Researcher: The target is a GNAT family acetyltransferase from the Bacteroidota/Chlorobiota group: MFEISTDKNKLDVSVIHQFLSQTYWAKGRTVAQVQTTINSCLCFGVYLNNEQIGFARVATDYAVFAYIMDVFILPEYRGKGYSKKLMEAVTTHKTLQECKVWMLKTKDAHGLYKQFGFTDLSHPEKLMEKLL

The starting nanobody, numbered sequentially along its chain, is: EVQLVESGGGLVQPGGSLRLSCAASGRKLSTSSNAWYRQAPGKGRELVAGINRYGNTVYADSVKGRFTISRDNAKNTLYLQMNSLRPEDTAVYYCVAFGYRSGDSGGGSGILYAYWGQGTLVTVSS

This is the structural model for those sequences.
């Protein structure tokens, strides 16, 4: 039984923490940091037979801006269309439909995100970052 | 008030076994995910094993095949059976219950909390 849910009480924090702490973008993330990010975002859990197999979180004001982060499907469940179903759930979620600006960062999944209308920055000269 | 009380730690020789218990009060463990974390001297807290509210489990690679997490819902108690213990398993072991408290956020979502026990020391030494 496959399900995508934004019910935070269903989240398996241990699975999320174990996976994220080993990724290139979140290496060393603590369980406390995982809790903080979950509590500050709209979170999507991906479930197969009551086992959490994937995750995404959206930092958003629900009115203008949505920033998609920490997207994953566990390796043993990849290649089955679950990432696409997750992106469908995220981009069509009722609470996000007022958002006009959607952003994300990706190292190597550009093809997936282009299917949902994401492109390279139209105006990169207008964006600045402070890396600490 | 939520309380988690660990027991079962102690000194054991390499190859030995221990069973850790975590008695919970103020919250039913079966309503959320629970875990054992450990902290070795000079290191951060790391996941050892987790169990979700449906009984599905996850293990750190370093303990797979040697440790078993389980939960007795009737006794409201979480267990960690540790077999084939090694010196690198020496750590303070913490019981963790992840819980949800409704009504605190403006988005209709509650707040996810982690409740930690005080820890029990496991020393594996010859």
């Amino acid at each position: 039984m496959f399900e995508i849910s934004t019910d935070k009480n269903k989240l398996d924090v241990s699975v999320i923490h174990q996976f994220l702490s080993q990724t290139y973008w979140a290496k060393g993330r603590t369980v406390a940091q995982v809790q903080t990010t979950i509590n500050s975002c709209l979170c999507f859990g991906v479930y197969l037979n009551n086992e959490q197999i994937g995750f995404a979180r959206v930092a958003t004001d629900y009115a203008v801006f949505a920033y998609i982060m920490d997207v994953f499907i566990l390796p043993e469940y990849r290649g089955k269309g679950y990432s696409k179903k997750l992106m469908e759930a995220v981009t069509t979620h009722k609470t996000l439909q007022e958002c006009k600006v959607w952003m994300l960062k990706t190292k190597d999944a550009h093809g997936l995100y282009k299917q949902f209308g994401f492109t390279d920055l139209s105006h990169p000269e207008k964006l600045m970052e402070k890396l600490l | 008030e939520v309380q988690l009380v660990e027991s079962g730690g102690g000194l054991v020789q390499p190859g030995g076994s221990l069973r850790l218990s975590c008695a919970a009060s103020g919250r039913k463990l079966s309503t959320s995910s629970n875990a054992w974390y450990r902290q070795a001297p000079g290191k951060g807290r790391e996941l050892v094993a987790g169990i979700n509210r449906y009984g599905n489990t996850v293990y750190a690679d370093s303990v797979k095949g040697r440790f078993t997490i389980s939960r007795d819902n009737a006794k409201n108690t979480l267990y960690l059976q540790m077999n084939s213990l090694r010196p690198e398993d020496t750590a303070v072991y913490y019981c963790v219950a992840f819980g949800y408290r409704s009504g605190d956020s403006g988005g209709g979502s509650g707040i996810l909390y982690a409740y930690w026990g005080q820890g029990t020391l496991v020393t594996v030494s010859s």

Modeller: Every structure and effect here is a computer prediction, with no binding measurements behind it.

Researcher: The first candidate is L112F/A114T, in the binder's CDR3. L112 rests against target V13 and I38, its backbone hydrogen-bonded to N39, while A114 grazes target Q35. What happens?

Modeller: It scores below the starting design. F112 adds target K8 to its contacts, and T114 hydrogen-bonds to Q35. These gains don't explain the loss, and both mutations are dropped.

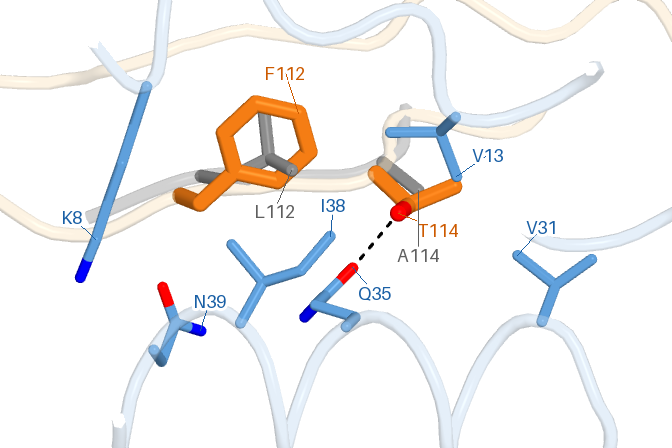
L112F/A114T near target K8, V13, Q35 and I38, with old side chains gray, new ones orange and target residues blue. Only one of the repeated predictions is pictured each time, with dashes for its possible hydrogen bonds; the description keeps to bonds found in a majority of the models.

Researcher: What about N34Q/R53D? N34 in CDR1 brushes target S14, and R53 in CDR2 lies against the similarly charged target K10.

Modeller: The pair comes out far behind in the prediction, with no reliable placement on the target. An acid beside lysine sounds attractive, but either mutation could be responsible.

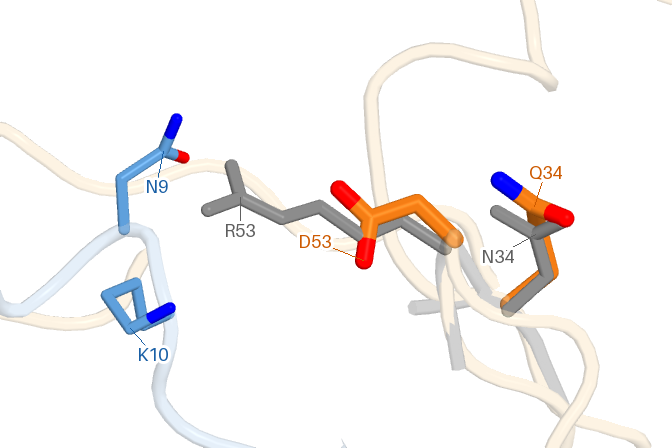
N34Q/R53D overlaid on the earlier pose, near target N9 and K10.

Researcher: And L112F alone, replacing the leucine against target V13 and I38?

Modeller: It is expected to reduce affinity. Phenylalanine keeps the same neighbors and the backbone bond to target N39, so the contacts offer no explanation.

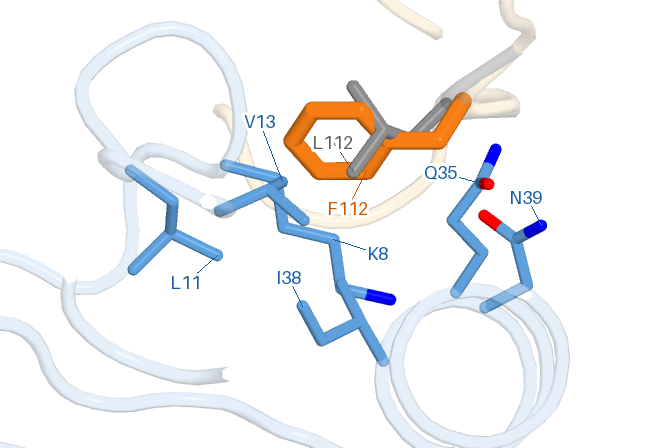
L112F beside target V13, I38 and N39.

Researcher: S33 in CDR1 lightly touches target L11, D12 and V13. How does S33R fare?

Modeller: It scores far below the start, and no dependable complex emerges. Arginine probably needs more room than this spot offers.

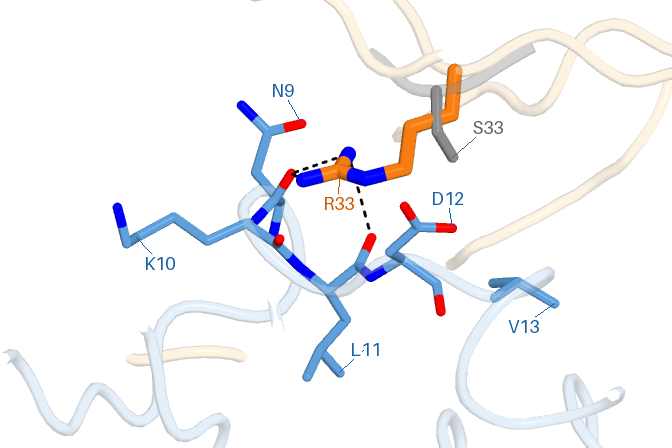
S33R beside target L11, D12 and V13.

Researcher: What if L112D puts an acid where leucine meets target V13 and I38?

Modeller: That is expected to reduce affinity sharply. The binder's position becomes uncertain, plausibly because burying a charge against hydrophobic side chains is costly.

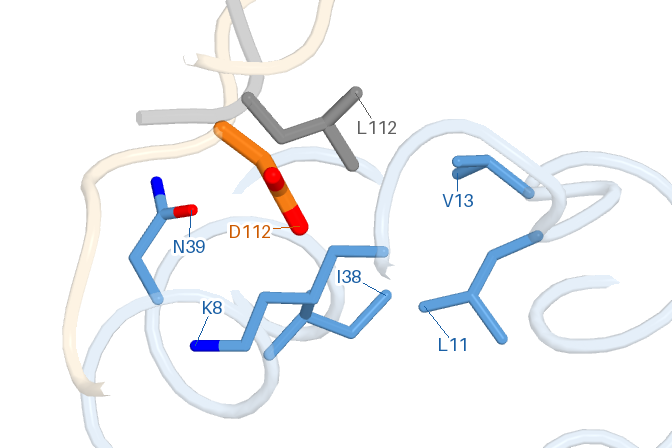
L112D overlaid on the earlier pose, near target V13, I38 and N39.

Researcher: Next is V58Y/L112N. V58 in CDR2 contacts target V15, and L112 still meets target V13 and I38.

Modeller: This one comes out behind in the prediction. Y58 reaches target Q18 as well, but binder Y59 loses its backbone bond to that residue. N112 keeps I38 and gives up V13. Either loss might matter.

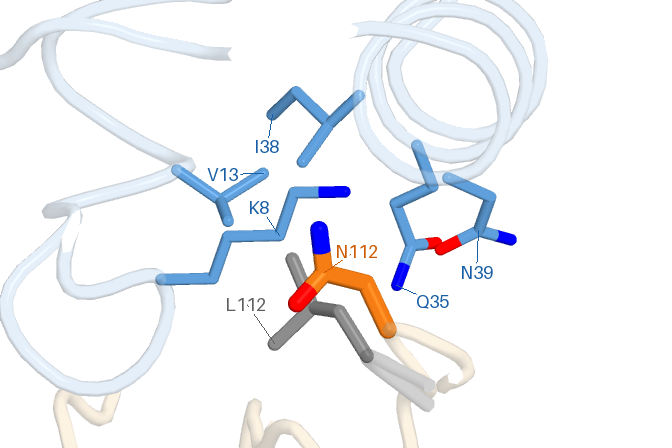
L112N near target V13, I38 and N39.

Researcher: Y100 in CDR3 leans on target N9. What does Y100K do?

Modeller: It scores above the start and becomes the working design. K100 still touches N9 and adds a backbone hydrogen bond to it. Elsewhere, binder S33 bonds to the backbone of target L11, while binder N52 and N56 meet target D12 and E51. The benefit may come from how the loops settle, since the lysine forms no salt bridge.

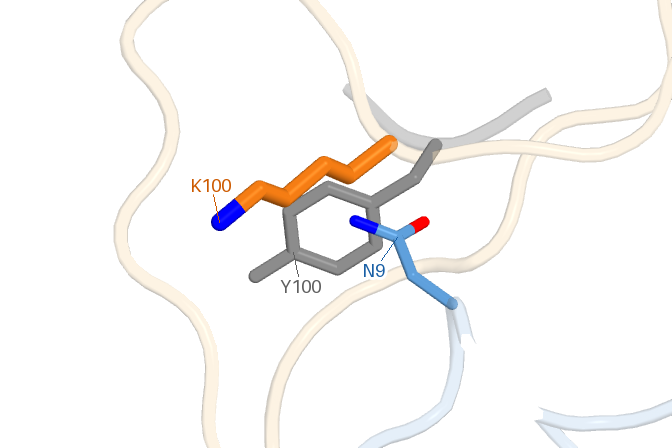
Y100K beside target N9.

Researcher: On that background, how about G108K? This CDR3 glycine hydrogen-bonds through its backbone to target K8.

Modeller: It falls far behind in the prediction, leaving no trustworthy binding arrangement. The loop may need glycine's flexibility, or the new charge may repel K8.

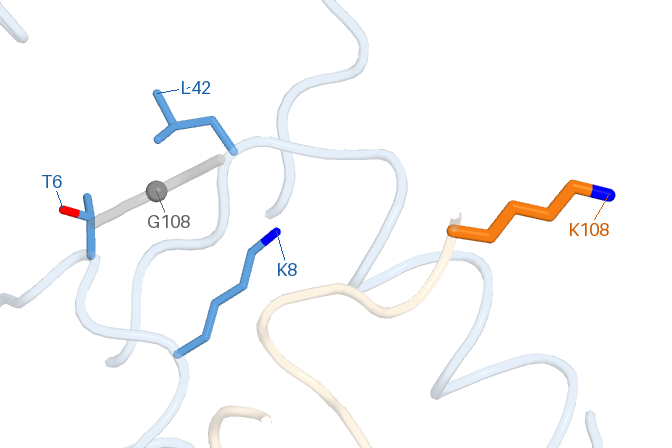
G108K overlaid on the earlier pose, near target T6, K8 and L42.

Researcher: L112 now touches target K8 and I38, with backbone bonds to Q35 and N39. What comes of L112Y?

Modeller: It scores far below the working design. Tyrosine touches more of the target, including V13, but the backbone bond to Q35 goes. Binder G108 and G110 also lose their bonds to K8, and binder I111 leaves N39. Accommodating the ring with its hydroxyl may displace the loop.

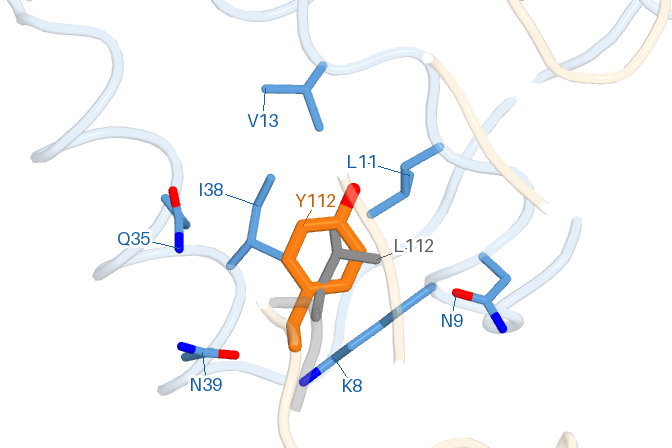
L112Y among target K8, V13, Q35, I38 and N39.

Researcher: And G50E, at a CDR2 glycine that only skims target S14?

Modeller: It is expected to reduce affinity greatly. No clear docking is predicted, perhaps because glutamate cannot fit where there was no side chain.

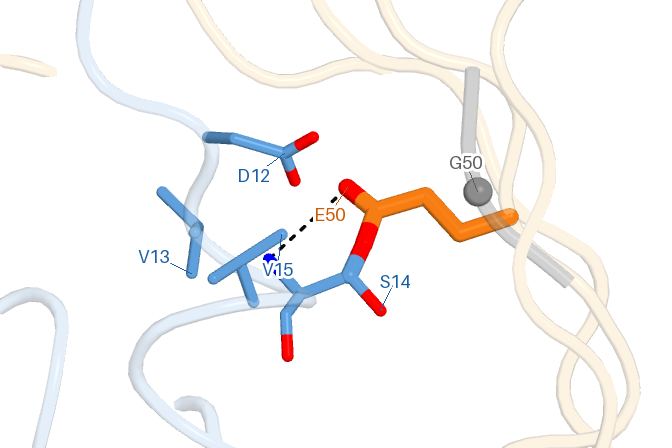
G50E near target D12, V13, S14 and V15.

Researcher: V58 currently sits against target S14 and V15. How does V58T compare?

Modeller: It comes out ahead in the prediction and joins Y100K in the working design. T58 makes only glancing contact with target D12, S14, V15 and Q18, and binder G108 loses its bond to target K8. A polar residue of valine's size may suit this mostly polar patch, though the contacts alone don't explain the gain.

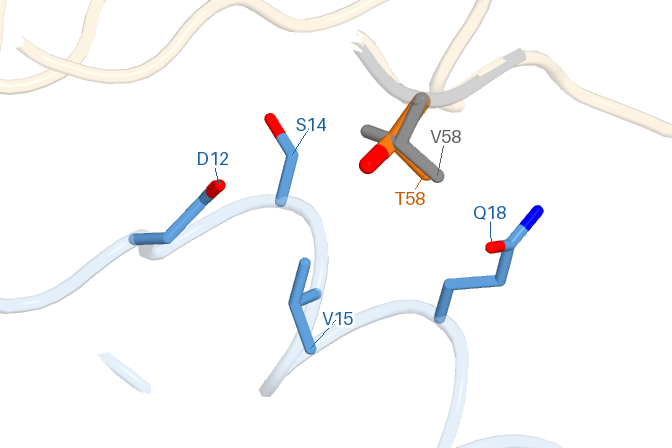
V58T near target D12, S14, V15 and Q18.

Researcher: F98 in CDR3 spans target V13 and V31. What about F98M?

Modeller: That scores far below the working design. Methionine keeps V13 but loses V31, and binder S33 loses a bond to the V13 backbone, although the G108 bond returns. The broad, rigid ring seems better suited to covering both valines.

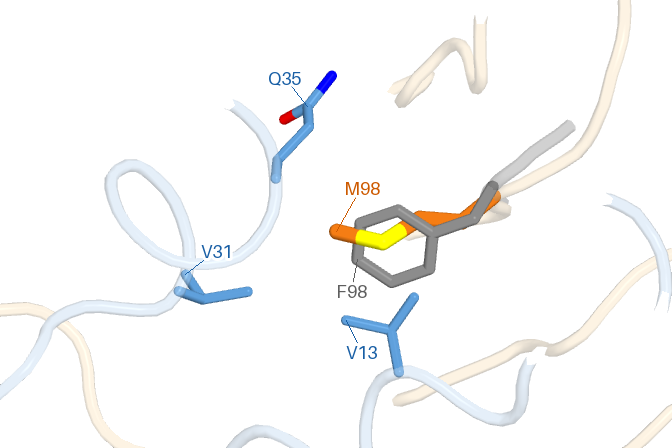
F98M beside target V13, V31 and Q35.

Researcher: Consider N52H/A114Y. N52 in CDR2 touches target D12 and bonds to the backbone of target N50, while A114 just reaches target Q35.

Modeller: Together they come out far behind in the prediction. Without a credible complex to inspect, this candidate can't separate their effects.

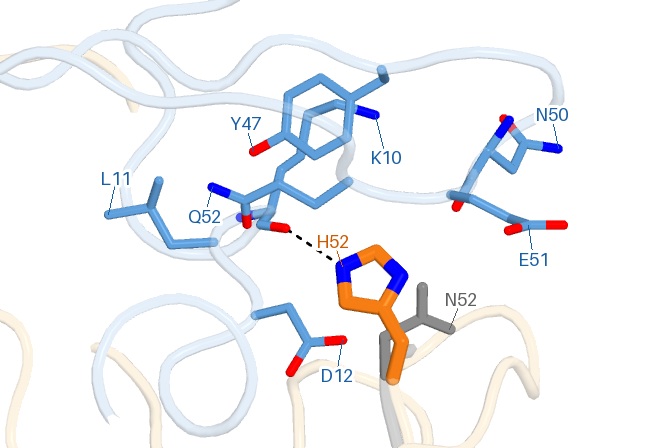
N52H near target D12, N50 and E51.

Researcher: What about N52Q, lengthening the amide that meets target D12 and N50?

Modeller: It is expected to reduce affinity. Binder Q52 hydrogen-bonds to D12 instead of the N50 backbone, and binder S33, Y54 and G110 lose bonds to the target. The extra length probably unsettles that network.

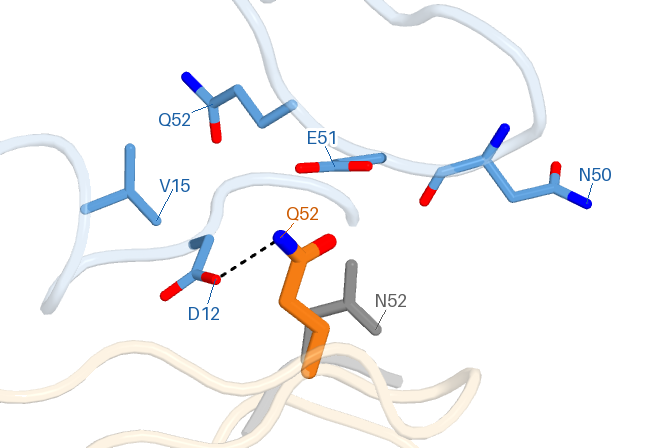
N52Q beside target D12, N50 and E51.

Researcher: And A114Y by itself, where alanine hardly meets target Q35?

Modeller: It scores far below the working design, so it could account for the N52H/A114Y result. Tyrosine lies against Q35 and bonds to its backbone, but binder S33 loses its bond to target V13. The bulk may shift the binder.

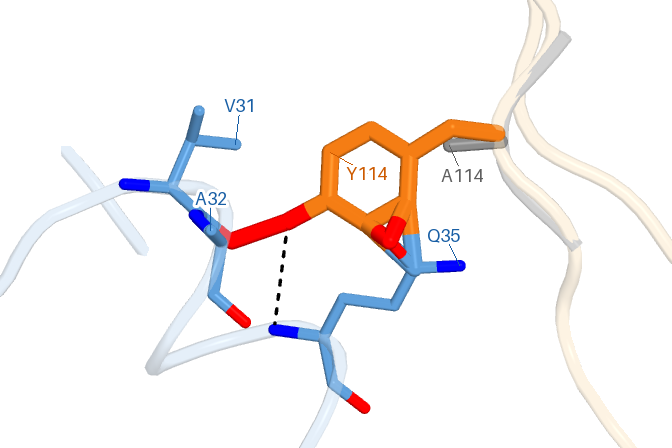
A114Y near target V31, A32 and Q35.

Researcher: How does T31I/L112A do? T31 in CDR1 grazes target N9. L112 contacts target K8 and I38, with backbone bonds to Q35 and N39.

Modeller: It comes out behind in the prediction. I31 still only brushes N9, though binder S32 now touches it and binder R53 forms a salt bridge with target D7. A112 retains just the N39 bond, and its lost contacts probably outweigh those gains.

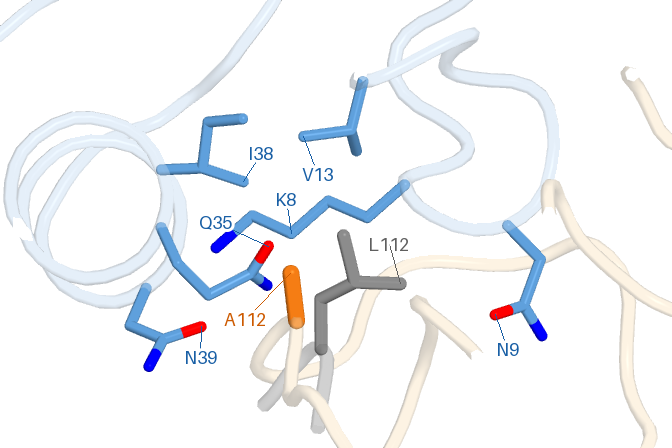
L112A near target K8, Q35, I38 and N39.

Researcher: And T31I/L112F, starting from those same contacts with target N9, K8, I38, Q35 and N39?

Modeller: This pair is expected to enhance affinity and enters the working design. F112 touches target K8, V13, I38 and N39 and keeps both backbone bonds. Binder I31 and S32 rest on N9, and the R53 salt bridge appears again, although binder K100, G110 and I111 give up some contact. Alongside I31, phenylalanine scores above alanine, probably by filling more space. Yet L112F alone scores below the start, so its value seems to depend on the other mutations.

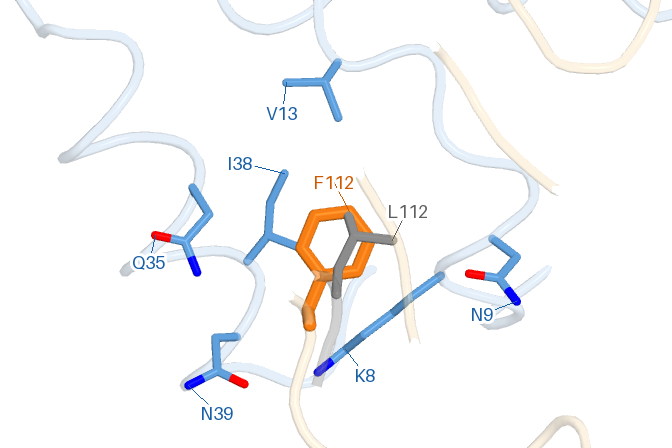
L112F among target K8, V13, Q35, I38 and N39.

Researcher: Which design is best overall?

Modeller: T31I/V58T/Y100K/L112F, which comes out far ahead of the start in the prediction: EVQLVESGGGLVQPGGSLRLSCAASGRKLSISSNAWYRQAPGKGRELVAGINRYGNTTYADSVKGRFTISRDNAKNTLYLQMNSLRPEDTAVYYCVAFGKRSGDSGGGSGIFYAYWGQGTLVTVSS

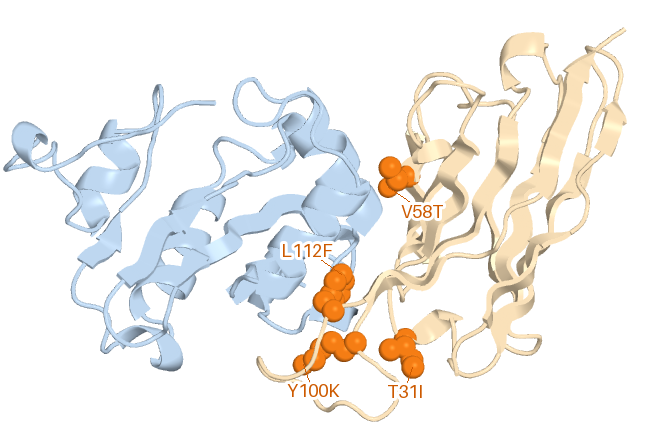
The final complex, with the target pale blue, the binder pale orange and the T31I/V58T/Y100K/L112F side chains as orange spheres.

Researcher: So what does this target want from a binder?

Modeller: The predictions favor hydrophobic cover over target V13, V31 and I38. Binder F98 and position 112 supply it, helped by framework Y37 and W116 on V31. At 112, they favor leucine in the starting context and phenylalanine alongside I31, T58 and K100. Aspartate and tyrosine are strongly disfavored there, and the candidates carrying alanine or asparagine also fall behind.

Around that patch, they favor well-placed polar contacts: binder S33 to the backbone of target L11 and V13, the short amide of binder N52 to the backbone of target N50, binder R53 to target D7, and the CDR3 backbone to target N9, Q35 and N39. Threonine suits binder position 58, and lysine suits 100.

They argue against large or charged replacements for the binder's small S33, G50, G108 and A114, and against adding contacts at the expense of several existing hydrogen bonds.